The target is the single-stranded DNA-binding protein of Glaesserella parasuis, a member of a family that coats and protects exposed DNA strands. The binding site lies mostly across its beta strands and nearby loops, where exposed tryptophans sit among charged side chains.

The target sequence is: MSSLNEVRIIGYVGQDPELRSTPNGDLVCNFSVATSEEWTDKISGEKMKHTEWHRVVLFRGLAEVAKNFLRKGSQVFVSGKLKTNKWTDANGIERAIVQIQGDNLILLGGNQSREPVSIQPQNASDVPDSDIPF

The starting design, a 68-residue minibinder that meets the site with two helices, is: GKEERIRIIRQMRAVEESFEDAKDAAYDEAKAEGGNSEAFDRSYRAQNVAQEERNRQMDELWERLAAQ

Predicted structure:
Amino acid sequence: MSSLNEVRIIGYVGQDPELRSTPNGDLVCNFSVATSEEWTDKISGEKMKHTEWHRVVLFRGLAEVAKNFLRKGSQVFVSGKLKTNKWTDANGIERAIVQIQGDNLILLGGNQSREPVSIQPQNASDVPDSDIPF
Amino acid sequence: GKEERIRIIRQMRAVEESFEDAKDAAYDEAKAEGGNSEAFDRSYRAQNVAQEERNRQMDELWERLAAQ
């Protein structure tokens, strides 16, 4: 049996990404990406906006790229796969959220021209790979 | 009617703004705690909870809007 689990989005980062470590010591970076549709509601005349918030998780080298180059408001392309993350919170409540585990990240614009950053454009994994575009 | 639709749509905007504020607050708290891995792990978890609540509220509002 075979299957396909693939997601691709283009959207805007909702918070500055920050690095953290998994219990196993792997670097991880989480951030949100907003995708939106807008229209005018014909009955009320109000401007409508439907926003889908995607939780993105990146590991190792991609996590470092996100931390170094993404800011709130950055436009990004992310591709990867859907994964459900489950945990029990401090109150004993079981929680679940669907995340995109990112396999590829491309900065499409936005905050890069406004930030003084060291350019680190092509290190998208914890093993350097000069052939990966970014 | 029209007035109820406007009220629902404005509530949707308010829910979205509250979610953005909750994310900012969780991030700011982690920075104030020193910005270490444990602080950002707690922030990540708090943001996931906030997103779950935002999604629940938005689902309810979309249902009410569809009933109009």

All structures and binding effects here are computed, and none has been tested by experiment. Each mutant is compared with the parent sequence, meaning the best design up to that point. Replacements are always in the binder.

The first mutant, F19->K, changes a helix 1 phenylalanine that rests against target W53. Predicted binding is much weaker. The model finds no reliable bound arrangement, so new contacts cannot be described, but a charged lysine is probably a poor substitute for a ring beside the tryptophan.

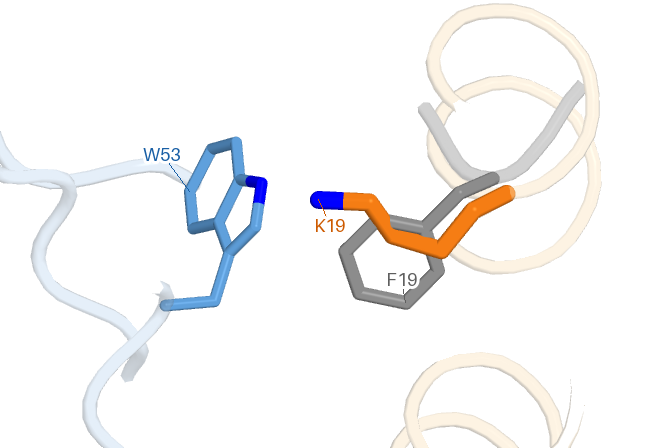
F19->K near target W53, overlaid on the parent's pose, with the old side chain gray, the new one orange and target residues blue. These views use one predicted model apiece and draw its polar contacts as dashes; some don't hold up in repeat predictions, and the text doesn't count them.

E16->I on helix 1 comes paired with R54->Y on helix 2. The glutamate hydrogen-bonds to target W53, and the arginine to the backbone of target T51. The predicted effect is strongly negative, and the binder's placement becomes uncertain. Losing either bond could be responsible.

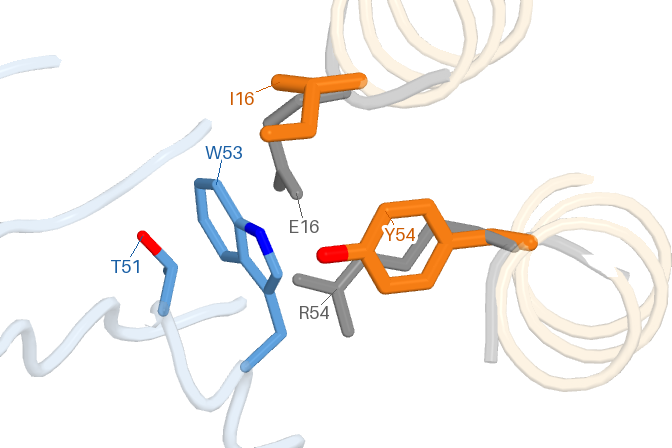
E16->I and R54->Y with target T51 and W53, overlaid on the parent's pose.

On helix 2, E52->L replaces a glutamate that forms a salt bridge with target R95. Predicted binding is stronger, and this mutant becomes the parent sequence. Leucine lies against target W87, R95 and I97, while binder S43 and Q47 take over from Y27 in hydrogen-bonding to target E18. Covering this largely nonpolar patch seems to be worth more than the salt bridge.

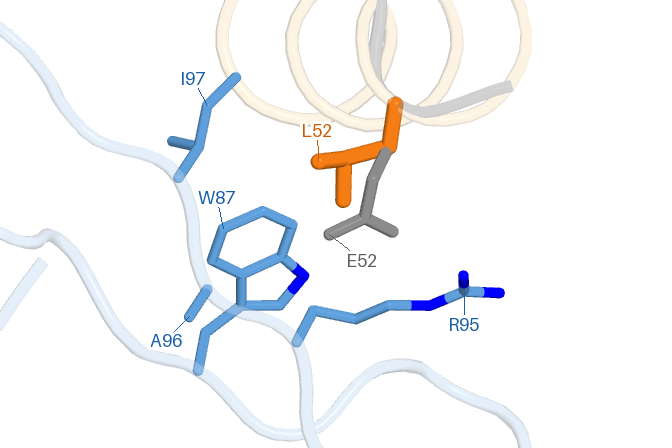
E52->L with target W87, R95, A96 and I97.

Next come Y27->K on helix 1 and F40->M on helix 2. Both original rings touch target E18, and the tyrosine also touches D16. Predicted binding weakens. The lysine gains a salt bridge to E18 and a hydrogen bond to the D16 backbone, and methionine reaches target R20, but binder D24 loses its salt bridge to target K72. Two flexible chains may cover this surface less well than two rings.

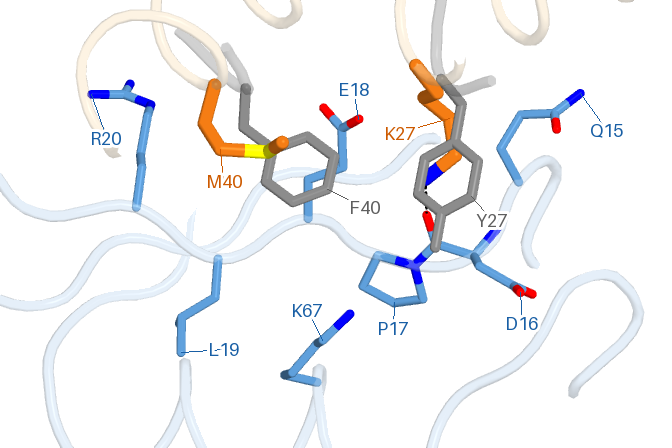
Y27->K and F40->M around target D16, E18 and R20.

E16->F and Y27->N, both on helix 1, change the glutamate bonded to target W53 and the tyrosine lying on target D16 and E18. The predicted effect is heavily negative, with no dependable model of the complex. Both mutants that make position 16 nonpolar fare badly, which hints that its hydrogen bond matters, though neither tests it alone.

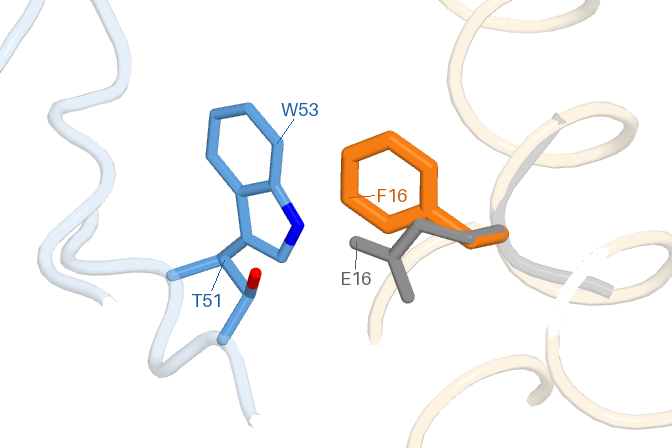
E16->F near target T51 and W53, overlaid on the parent's pose.

Another mutant combines M12->I with Y44->W. The helix 1 methionine only grazes target M48, while the helix 2 tyrosine touches target R20 and N30 and hydrogen-bonds to N85 and Q99. Here the predicted effect is positive, and both replacements enter the parent sequence. Tryptophan keeps the Q99 bond and settles against target N30, F31 and R55, whereas isoleucine makes no lasting contact. The broader ring is the likelier explanation, although the two replacements are never separated.

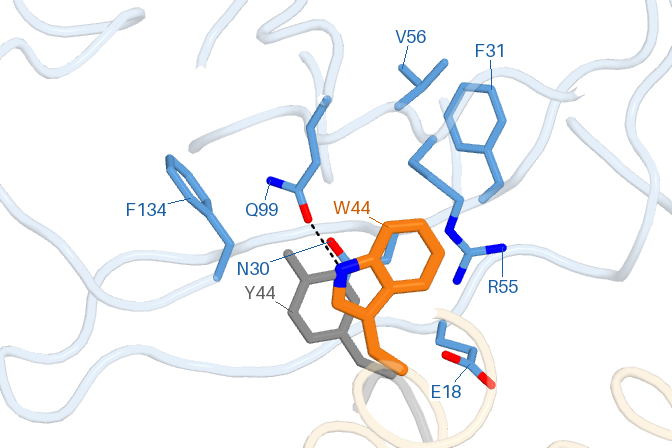
Y44->W among target N30, F31, R55 and Q99.

E20->D shortens a helix 1 side chain that leans on target W53. Predicted binding is essentially unchanged, so the parent sequence stays. Aspartate falls out of steady contact, but binder R54 now touches W53, perhaps making up the difference.

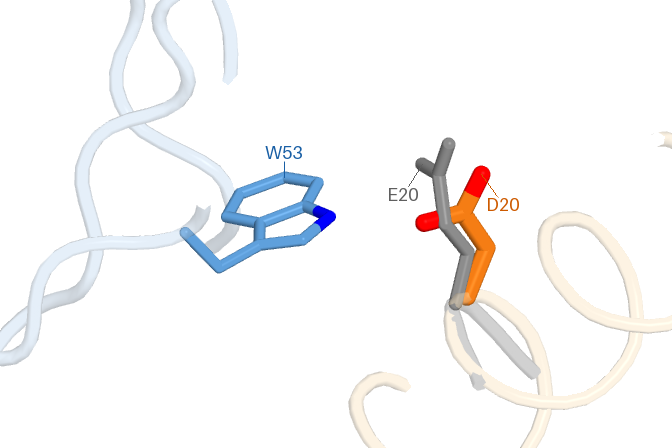
E20->D beside target W53.

R5->K alters a helix 1 arginine that forms a salt bridge with target D41 and touches target I43. It comes with R45->W, at a helix 2 position that just brushes target W87. Predicted binding drops sharply, and no trustworthy pose emerges. Lysine may not reproduce arginine's geometry, or tryptophan may crowd the interface.

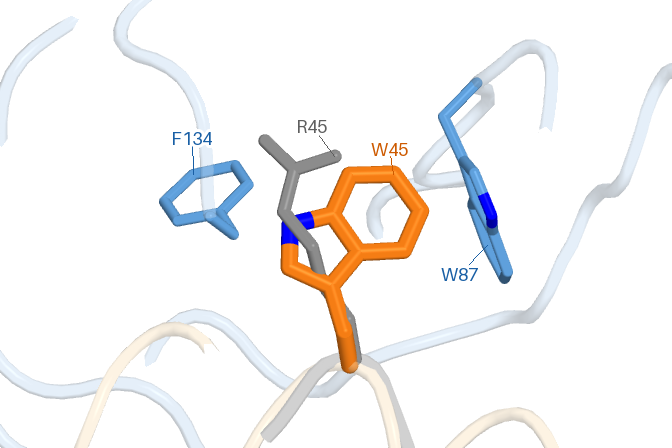
R45->W near target W87 and F134, overlaid on the parent's pose.

W44->L and Q51->F both sit on helix 2. The tryptophan covers target N30, F31 and R55 and bonds to Q99, while the glutamine bonds to the target's W53 backbone and touches R55 and I97. The predicted effect is negative. Leucine contacts target R20, N30 and F134, and phenylalanine contacts W53, R55 and I97. Both hydrogen bonds are gone, and the smaller leucine may fill its space less well.

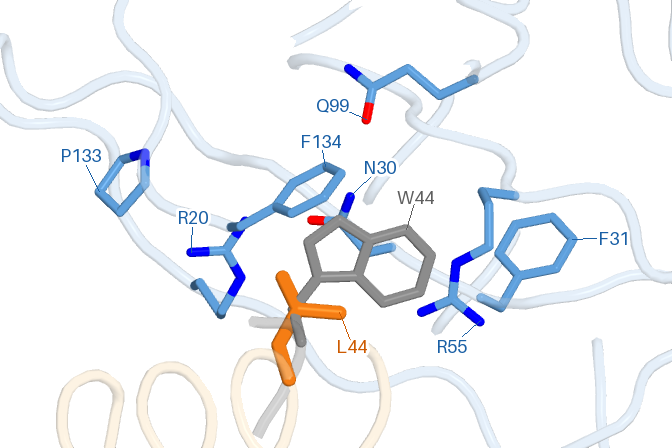
W44->L among target R20, N30, F31, R55, Q99 and F134.

Q51->L changes only that glutamine, the partner of the target's W53 backbone. Predicted binding holds about level, and the replacement is not kept. Leucine nestles against target W53, R55 and I97, so the hydrogen bond appears dispensable when a nonpolar side chain of similar size takes its place.

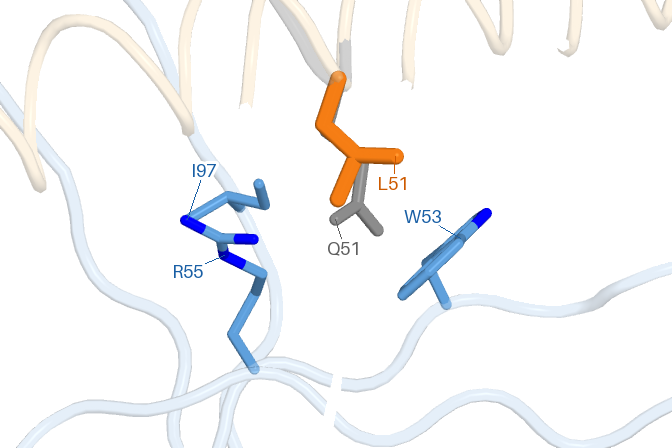
Q51->L with target W53, R55 and I97.

Back on helix 1, K23->E reverses the charge of a residue that bonds to target S32 and touches W53, while Y27->F removes the hydroxyl from the ring on target D16 and E18. The predicted effect is neutral, leaving the parent sequence in place. Glutamate keeps the S32 bond and adds a salt bridge to target R55, and phenylalanine preserves the ring's contacts. Neither the positive charge nor the hydroxyl seems essential, though opposing effects could cancel.

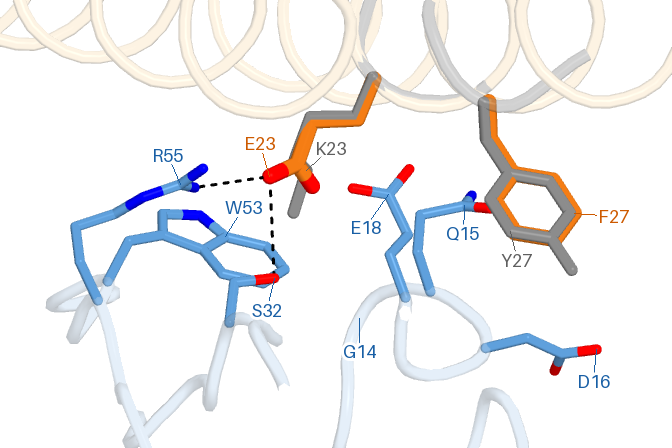
K23->E and Y27->F with target D16, E18, S32, W53 and R55.

K2->F changes a lysine at the start of helix 1 that skims target I43 and S44, and Q51->Y changes the glutamine beside target W53, R55 and I97. Predicted binding is weaker. Phenylalanine touches target S44 and tyrosine retains the W53 backbone bond, but binder W44 loses its bond to target Q99. A ring at position 51 may be too bulky, although both mutants with one carry a second replacement.

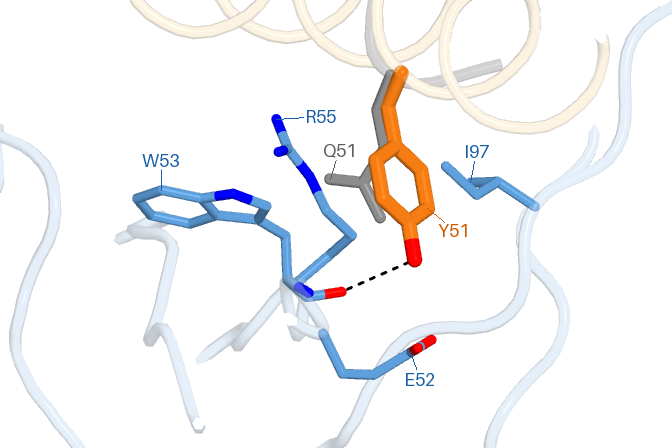
Q51->Y with target W53, R55 and I97.

S37->I replaces a helix 2 serine that touches target R20 and hydrogen-bonds to the backbone of target S21. This has a negative predicted effect. Isoleucine hardly reaches S21, and binder S43 and Q47 lose their bonds to target E18. The spot probably suits a small side chain with a hydroxyl.

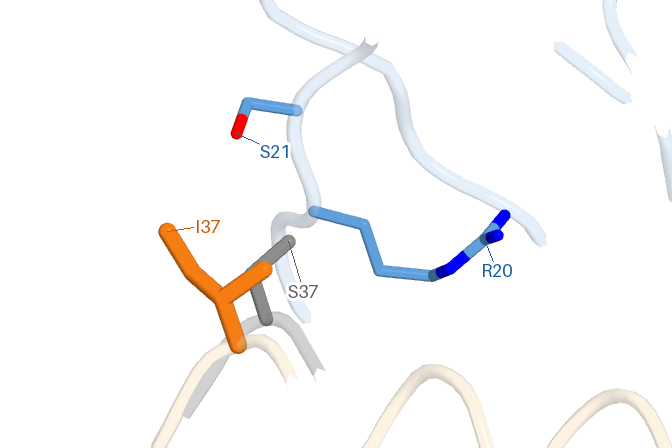
S37->I beside target R20 and S21.

S43->G and L52->A trim two helix 2 residues, the serine bonded to target E18 and the leucine on target W87, R95 and I97. The result is weaker predicted binding. Glycine makes no stable contact, and alanine only just reaches I97. The uncovered patch is a plausible cause, but glycine also tends to destabilize helices.

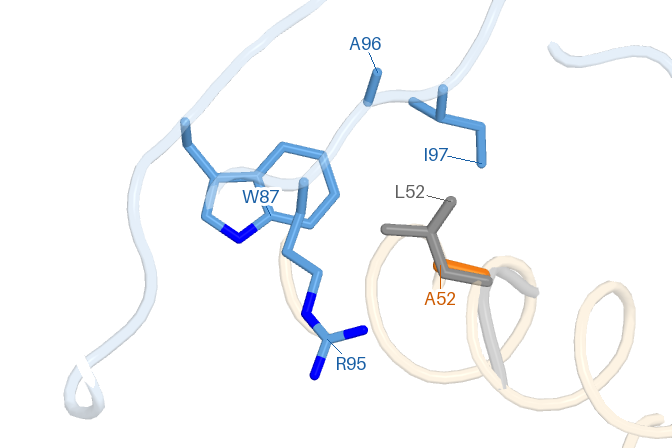
L52->A with target W87, R95, A96 and I97.

R54->F changes the helix 2 arginine that bonds to the target's T51 backbone. Predicted binding declines. The ring touches target W53, but the T51 bond disappears, as does binder Q51's bond to the W53 backbone. Together with the earlier tyrosine mutant, this suggests that a ring cannot stand in for arginine's reach to the strand.

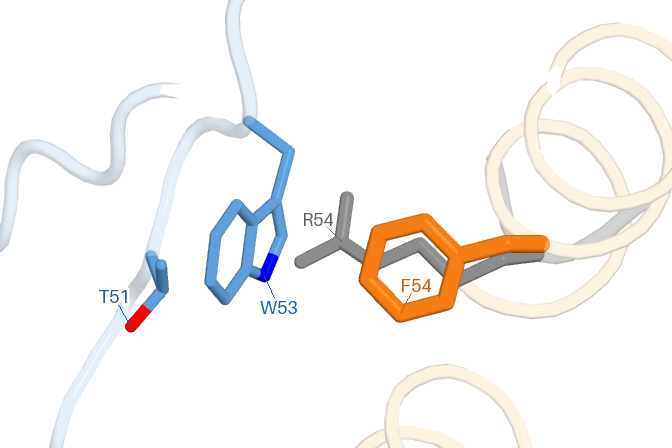
R54->F with target T51 and W53.

S37->I returns alongside L52->F, changing the serine bonded to target S21 and the leucine on target W87, R95 and I97. Predicted binding is far weaker. Isoleucine touches target R20, phenylalanine contacts A96 in place of I97, and binder W44 loses its bond to target Q99. The loss exceeds that of S37->I alone, so phenylalanine probably fits this patch less well than leucine.

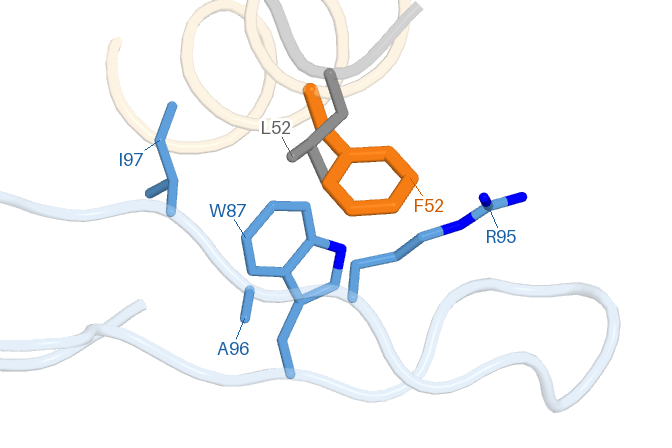
L52->F with target W87, R95, A96 and I97.

R5->Q on helix 1 and D41->S on helix 2 each neutralize a salt bridge partner: binder R5 pairs with target D41, and binder D41 with target R20. The predicted effect is large and negative, and the model cannot place the binder with confidence. Either bridge, or both, may help hold it in position.

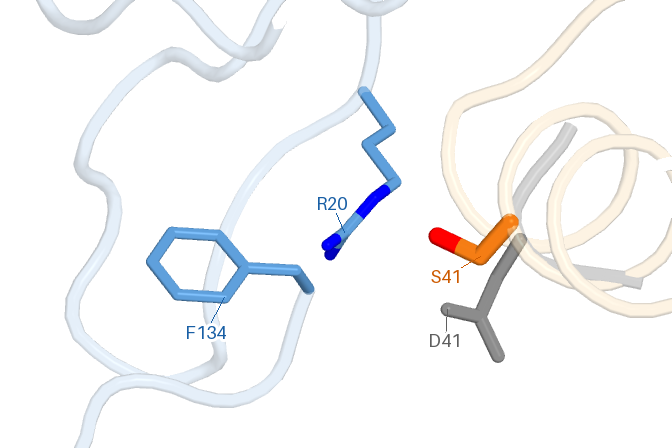
Binder D41->S near target R20 and F134, overlaid on the parent's pose.

The best design overall carries E52->L, M12->I and Y44->W. It has a confidently modeled interface and much stronger predicted binding than the starting design.

Its sequence is: GKEERIRIIRQIRAVEESFEDAKDAAYDEAKAEGGNSEAFDRSWRAQNVAQLERNRQMDELWERLAAQ

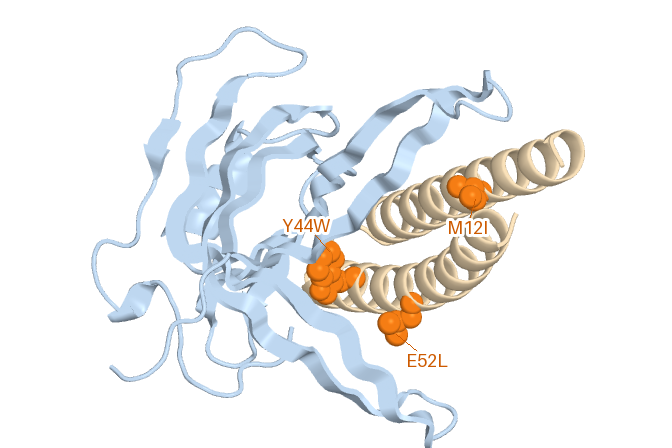
The final complex, with the target pale blue, the binder pale orange and the changed side chains as orange spheres.

For this target, the predictions favor nonpolar side chains of the right size at a few binder positions. The clearest are leucine at 52, covering target W87, R95 and I97, and phenylalanine at 19, against target W53. Tryptophan at 44 is also favored, though the evidence comes from paired replacements.

Around these, the predictions favor binder S37 and R54 as hydrogen-bond donors to the target's backbone. Less directly, they support keeping binder E16, the salt bridges of binder R5 and D41, and rings at 27 and 40. There is more freedom at 20, 23 and 51, where aspartate, glutamate and leucine respectively appear tolerated. The changes to avoid are lysine at 19, isoleucine at 37, a ring at 54 and, probably, a ring at 51 or 52 or shrinking leucine 52 to alanine.